# Designing a minibinder against a DUF192 domain-containing protein

The binder covers a loop-rich surface with many aromatic side chains on its target, a DUF192 domain-containing protein from the Microgenomates group. Binder helices lie across the aromatic patch, while the C-terminal loop pairs with exposed target backbone.

Target sequence: MVGVAFKKNITPVYFETRWGLHTFFVRKPIDVVICDDNFIVRKIMRNLKPWKVLFWDPRYKKVLELPLNYKKYSKVKIGDRIQF

Starting binder: MTAEEILKKFQNREISAKEAAKLLIELIKEEGPSEEIQKAFNQVVKEVRERGDEEALYAIAKILHGNGFHPAFYPYNQ

Computed backbone of the complex, before any changes:
Amino acid sequence: MVGVAFKKNITPVYFETRWGLHTFFVRKPIDVVICDDNFIVRKIMRNLKPWKVLFWDPRYKKVLELPLNYKKYSKVKIGDRIQF
Amino acid sequence: MTAEEILKKFQNREISAKEAAKLLIELIKEEGPSEEIQKAFNQVVKEVRERGDEEALYAIAKILHGNGFHPAFYPYNQ
Repeated sequence: MVGVAFKKNITPVYFETRWGLHTFFVRKPIDVVICDDNFIVRKIMRNLKPWKVLFWDPRYKKVLELPLNYKKYSKVKIGDRIQF
Repeated sequence: MTAEEILKKFQNREISAKEAAKLLIELIKEEGPSEEIQKAFNQVVKEVRERGDEEALYAIAKILHGNGFHPAFYPYNQ
């Protein structure tokens, strides 16, 4: 359980998982960027609505969860190397 | 069974939402993810929500978690 800090500022969240994610209980759409172990973008899902699942190739485990159109990553494309 | 066949059985009430979710996850693990499987899963969830079946939604979420599908963290940034 995340402890005590609910941030007013929207910030990226990084975590690792292989099979997919779901947006049950999310209140607003998000952008999702999935990278391989070398931080190369392999999948992008923009404007993922609440109450959805997103599945991807389980070879890729680096997941970046973003507010919609977060400036730092708004122009990233498949094949880009990015940093979190 | 294909993702479309699973969806149709759910829509025809031949299987529960919980069973449809389990079958679709099994299909991902056997064949890998696909747009067809993702669309079918999302359609099941959409129809469960339209039915107002909150118990089924929580069961699906639990099945997803138990099979390594992570919840998005973003509900606290709204």

All structures and effects here come from comparing computed models, not from measurement. Each design changes binder residues in the template, the best design so far.

## 1. Position 45

The first change is lysine in place of Val45, a helix 3 residue resting on target Phe24. The design comes out far behind in the prediction. No reliable binding pose emerges, probably because a charge is costly to bury among aromatic rings.

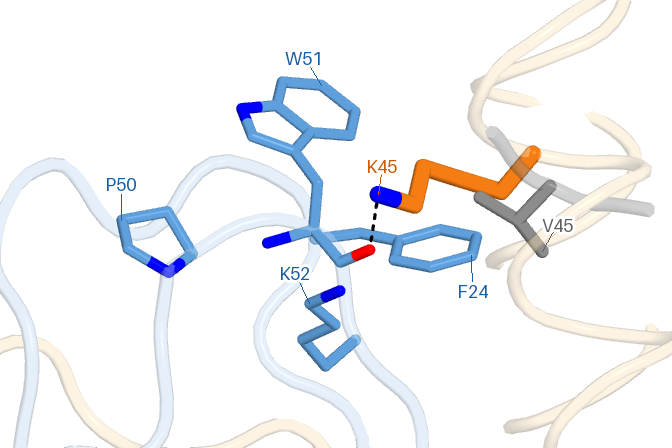
Lysine (orange) in place of Val45 (gray), with target Phe24, Trp51 and Lys52 (blue). Only one of the repeated predictions is pictured each time, with dashes for its possible hydrogen bonds; the discussion ignores those that don't recur across predictions.

## 2. Position 74

Tryptophan goes in place of Tyr74, a C-terminal loop residue without a steady partner. The prediction is level, so the template stays. Tryptophan reaches target Ile10, Thr11 and Pro67, and its backbone hydrogen-bonds to target Glu65, yet these contacts bring no evident benefit.

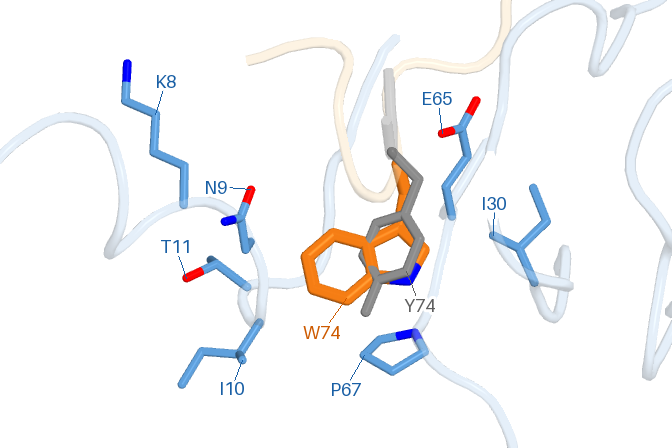
Tryptophan in place of Tyr74, with target Ile10, Thr11, Glu65 and Pro67.

## 3. Position 77

This design has methionine in place of Asn77, which grazes target Asn9. The modelled interface is essentially unchanged. Methionine finds no lasting partner, although binder Tyr74 now meets target Phe25 and Val26.

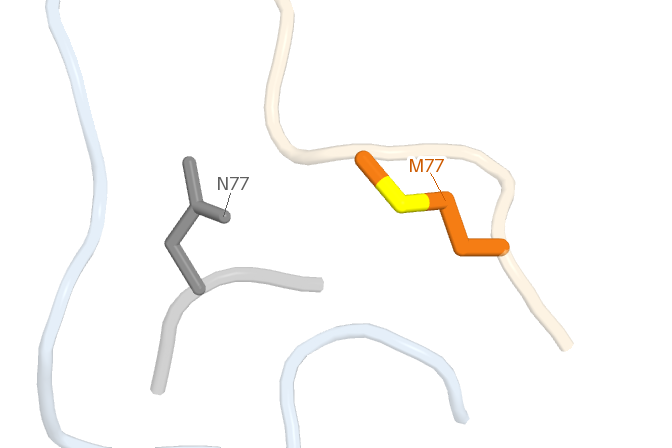
Methionine in place of Asn77, with the old binder overlaid on the new pose.

## 4. Position 77

Next comes isoleucine in place of Asn77, at the same faint contact with target Asn9. It ties with the template. Isoleucine also stays free of the target, suggesting that this position is too peripheral for a hydrophobic group to help.

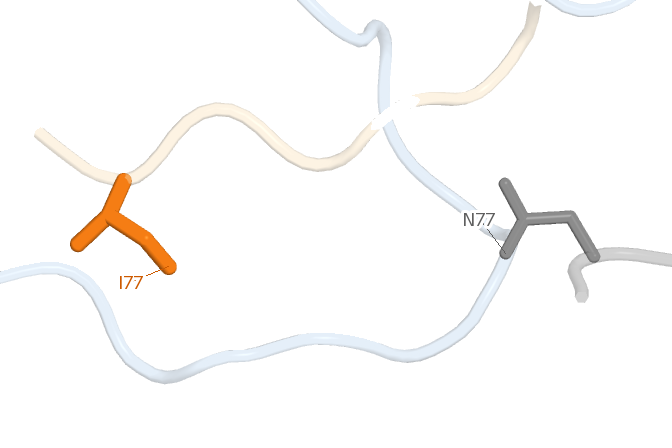
Isoleucine in place of Asn77, with the old binder overlaid on the new pose.

## 5. Position 70

Serine goes in place of His70, a loop residue that touches target Phe15 and Thr17 and pairs backbone to backbone with target Gly20 and His22. The modelled interface improves, and this becomes the template. Serine keeps those partners except Phe15, while binder Leu64 loses target Phe24 and Val53. A smaller side chain may let the paired backbones settle more easily.

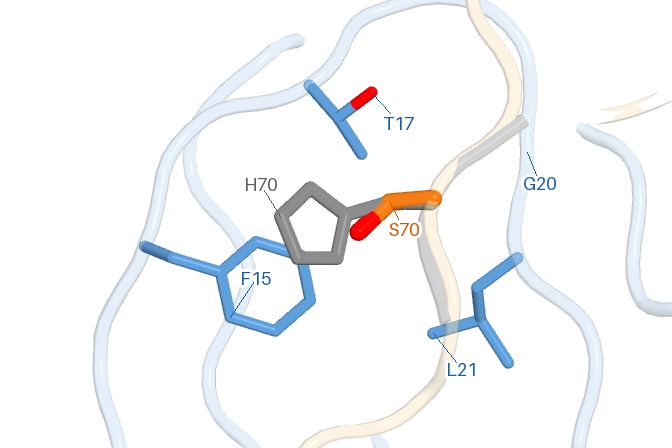
Serine in place of His70, with target Phe15, Thr17 and Gly20.

## 6. Positions 33, 42 and 72

The changes are lysine in place of both Pro33 and Asn42, and asparagine in place of Ala72. Pro33 lies against target Phe55, Trp56 and Asp57; Asn42 and Ala72 hydrogen-bond to the backbone of target Val53 and His22, respectively. The modelled interface deteriorates severely, leaving no dependable pose. Lys42 could forfeit a hydrogen bond and repel target Lys52, but the changes cannot be separated.

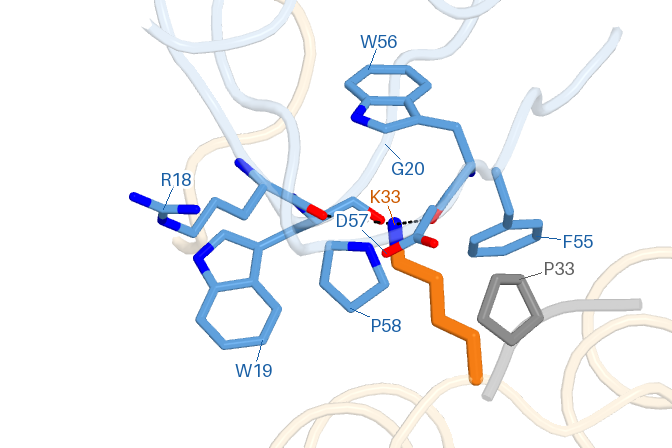
Lysine in place of Pro33, with target Phe55, Trp56 and Asp57.

## 7. Position 45

Here alanine stands in place of Val45, which contacts target Phe24. The design comes out behind in the prediction. Alanine still reaches the ring, but presumably fills the space beside it less well.

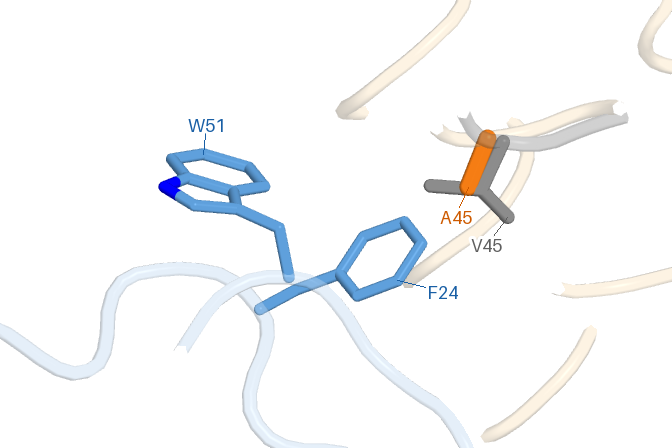
Alanine in place of Val45, with target Phe24 and Trp51.

## 8. Positions 64, 70 and 77

This design combines aspartate in place of Leu64, leucine in place of Ser70 and tyrosine in place of the unengaged Asn77. Leu64, on helix 4, touches target His22, and Ser70 pairs with target Gly20 and His22. In the prediction it falls far behind. The binder shifts: Asp64 has no steady partner, Leu70 loses the backbone pairing, and Tyr77 meets target Lys8. Charge at 64 and bulk at 70 are both plausible causes.

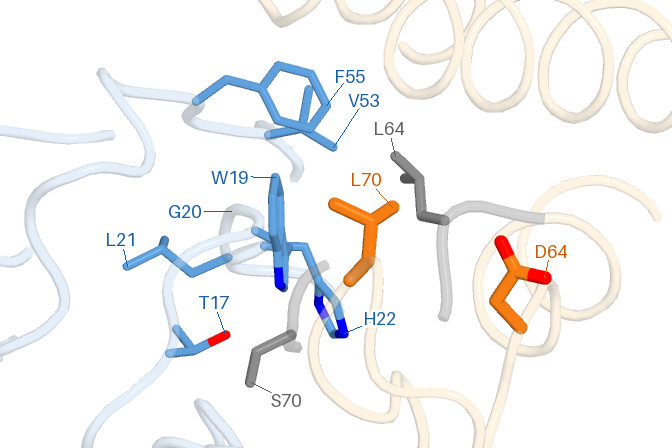
Leucine in place of Ser70 and aspartate in place of Leu64, with target Gly20, His22 and Val53.

## 9. Positions 29, 38 and 73

Phenylalanine goes in place of Lys29, glutamate in place of Gln38 and tyrosine in place of Phe73. The old residues touch target Trp19, Phe55 and Phe15, respectively. The result is level with the template, which stays. Glu38 gains a salt bridge to target Lys43 but loses the hydrogen bond to target Phe55's backbone, possibly an even trade. Phe29 stays on target Trp19, and Tyr73 moves to target Val13.

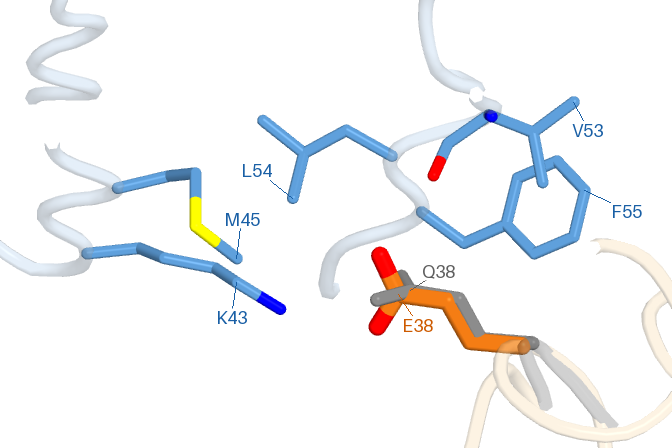
Glutamate in place of Gln38, with target Lys43, Leu54 and Phe55.

## 10. Position 69

The change is proline in place of Phe69, a loop residue nestled against target Trp19, Gly20 and Phe55. The modelled interface deteriorates sharply. Proline only brushes target Thr17 and His22, and the binder shifts. Lost hydrophobic bulk and a constrained backbone probably both contribute.

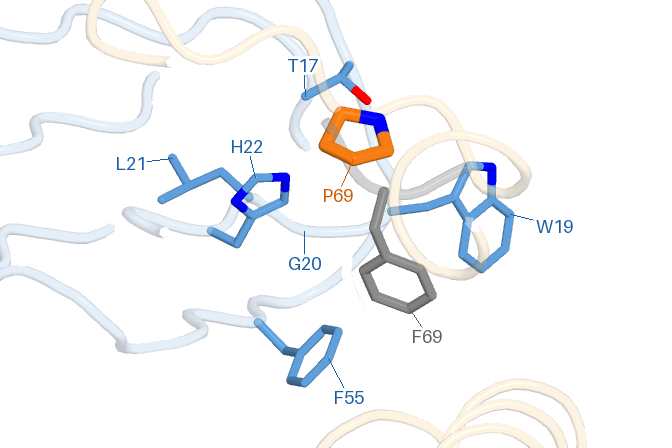
Proline in place of Phe69, with target Trp19, His22 and Phe55.

## 11. Position 69

The change is isoleucine in place of Phe69, again at target Trp19, Gly20 and Phe55. This design comes out ahead in the prediction and becomes the template. Isoleucine keeps those partners and adds target Leu21 and His22. Binder Ser70 now hydrogen-bonds to target Thr17, and binder Leu64 regains target Phe24 and Val53. A branched aliphatic group seems to fit here better than a flat ring.

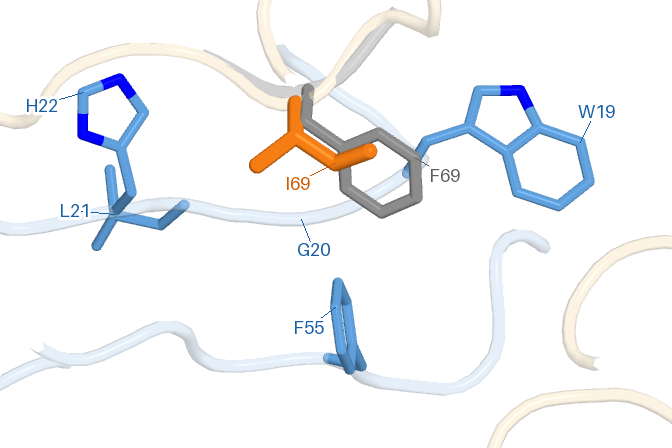
Isoleucine in place of Phe69, with target Trp19, Leu21, His22 and Phe55.

## 12. Position 74

Methionine goes in place of Tyr74, which in this template lies against target Ile30, Leu66 and Pro67. The prediction hardly moves, and tyrosine stays. Methionine merely skims target Val13 and Glu65, so the ring's contacts appear dispensable.

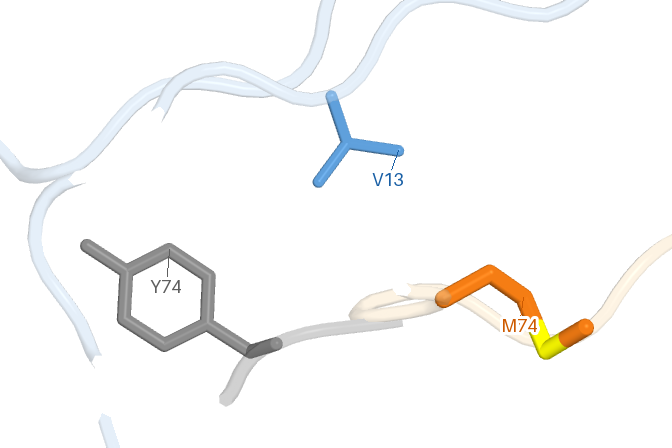
Methionine in place of Tyr74 near target Val13, with the old binder overlaid on the new pose.

## 13. Positions 29, 72 and 75

This design has histidine in place of Lys29, serine in place of Ala72 and tyrosine in place of Pro75. Only Ala72 has steady contacts, touching target Leu21 and Thr23 and pairing with target His22. The modelled interface improves, and all three changes enter the template. Ser72 keeps the pairing and hydrogen-bonds to target Glu65, Tyr75 meets target Phe25, and His29 stays free. Binder Tyr74 and Gln78 gain hydrogen bonds to target backbone. The loop seems better anchored, though no single change can be credited.

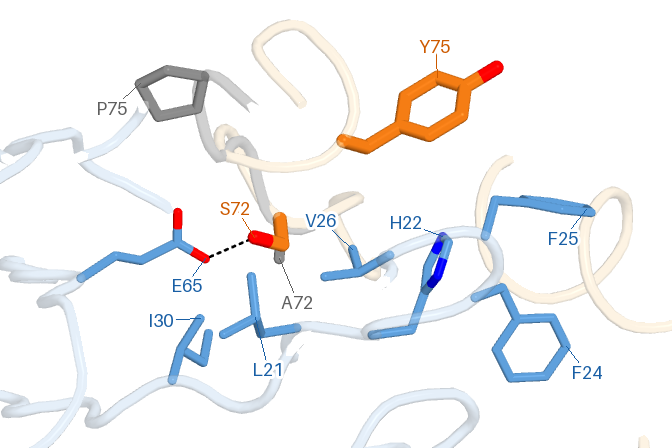
Serine in place of Ala72 and tyrosine in place of Pro75, with target His22, Phe25 and Glu65.

## 14. Positions 45, 60 and 73

Isoleucine goes in place of Val45, methionine in place of Ile60 and tyrosine in place of Phe73. Val45 and Ile60 share target Phe24, while Phe73 covers target Val13 and Phe15. Neither design nor template comes out ahead. Both replacements keep target Phe24 and Ile45 adds target Lys52, but Tyr73 loses target Phe15. The chemistry is probably too similar to matter.

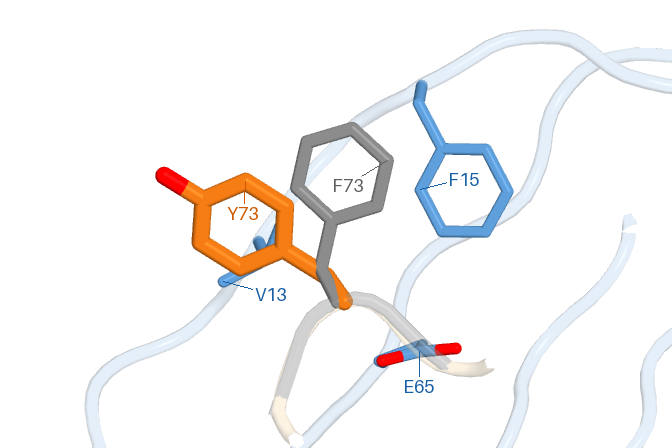
Tyrosine in place of Phe73, with target Val13, Phe15 and Glu65.

## 15. Position 45

Isoleucine in place of Val45, which touches target Phe24 and Trp51, is now the sole change. The modelled interface holds steady. The same contacts persist, suggesting that valine already fills the space adequately.

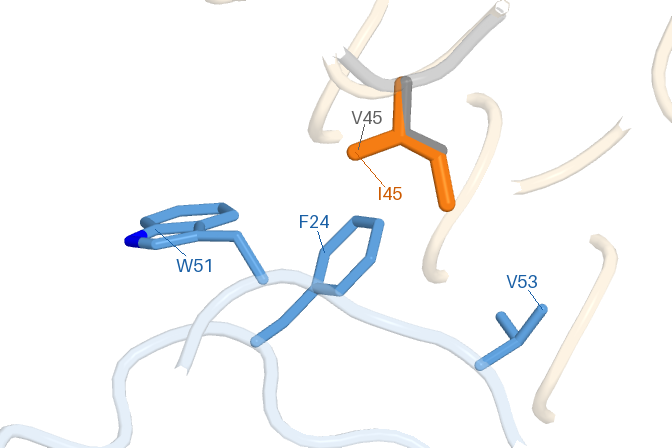
Isoleucine in place of Val45, with target Phe24, Trp51 and Val53.

## 16. Positions 28, 64 and 73

The changes are leucine in place of Ile28, alanine in place of Leu64 and tyrosine in place of Phe73. Ile28, on helix 2, touches target Trp19 and Phe55; Leu64 meets target His22, Phe24 and Val53; Phe73 covers target Val13 and Phe15. The prediction is level. Ala64 nearly leaves the interface and binder His65 loses target His22, but binder Pro33 and Ile37 reach target Phe55, perhaps compensating.

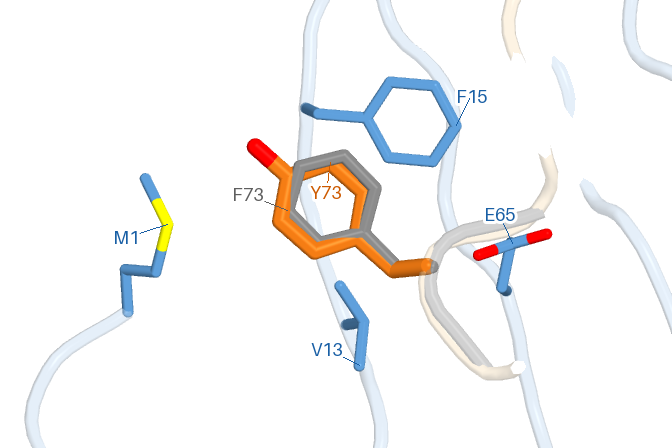
Tyrosine in place of Phe73, with target Met1, Val13, Phe15 and Glu65.

## 17. Positions 28, 30 and 73

Arginine in place of the unengaged Glu30 joins leucine in place of Ile28 and tyrosine in place of Phe73. Ile28 sits on target Trp19 and Phe55, and Phe73 on target Val13 and Phe15. The modelled interface neither improves nor deteriorates. Leu28 and Tyr73 keep those partners and Arg30 finds none, which likely explains the tie.

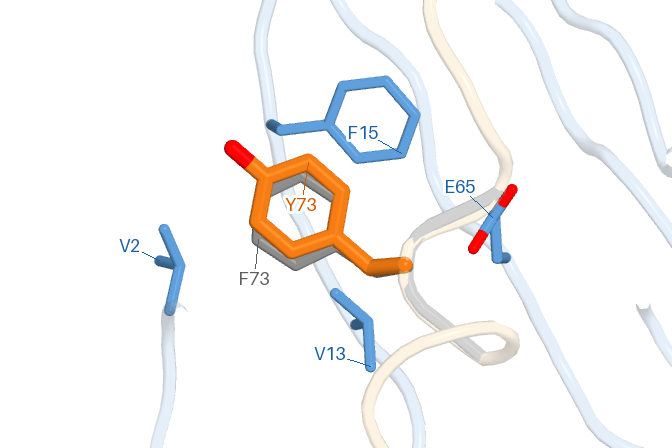
Tyrosine in place of Phe73, with target Val2, Val13, Phe15 and Glu65.

## 18. Positions 28, 45 and 73

This design has leucine in place of Ile28, isoleucine in place of Val45 and tyrosine in place of Phe73, whose partners include target Trp19, Phe24 and Phe15, respectively. It draws level with the template, which stays. Each replacement preserves its predecessor's contacts, so these close relatives appear interchangeable.

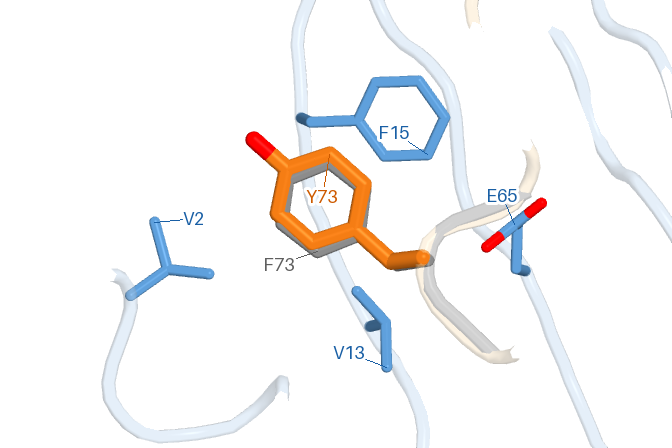
Tyrosine in place of Phe73, with target Val2, Val13, Phe15 and Glu65.

## What the predictions favor

Design 13 is the best overall and comes out far ahead of the start, with a confidently predicted interface. It carries His29, Ile69, Ser70, Ser72 and Tyr75.

Final binder: MTAEEILKKFQNREISAKEAAKLLIELIHEEGPSEEIQKAFNQVVKEVRERGDEEALYAIAKILHGNGISPSFYYYNQ

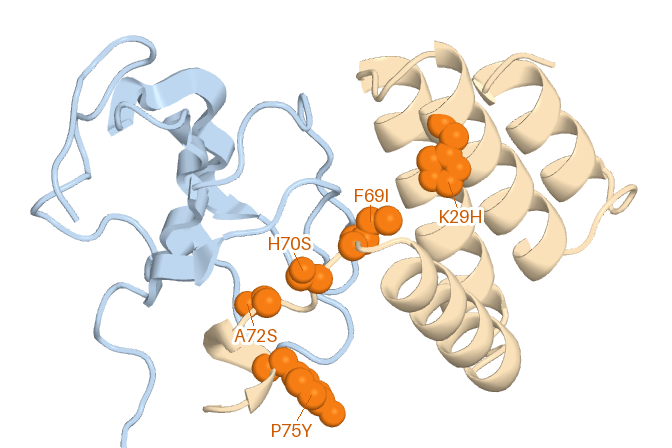
The final complex, with the target pale blue, the binder pale orange and changed side chains as orange spheres.

The predictions favor a binder loop that pairs with the backbone of target Gly20 and His22, with isoleucine at 69 and a small serine at 70. Serine at 72, facing target Glu65, and tyrosine at 75, on target Phe25, are favored as part of a combined change. Either phenylalanine or tyrosine serves at 73.

On the binder's helices, hydrophobic residues at 28, 41, 45 and 60 cover target Trp19, Phe24, Trp51 and Phe55, with valine or isoleucine preferred at 45. Binder Gln38 and Asn42 add hydrogen bonds to target backbone.

The models disfavor lysine or alanine at 45 and proline at 69. They also disfavor the combinations that put lysine at 33 and 42, or aspartate at 64 with leucine at 70, though individual blame is uncertain. The single changes tried at 74 and 77 offer no predicted gain.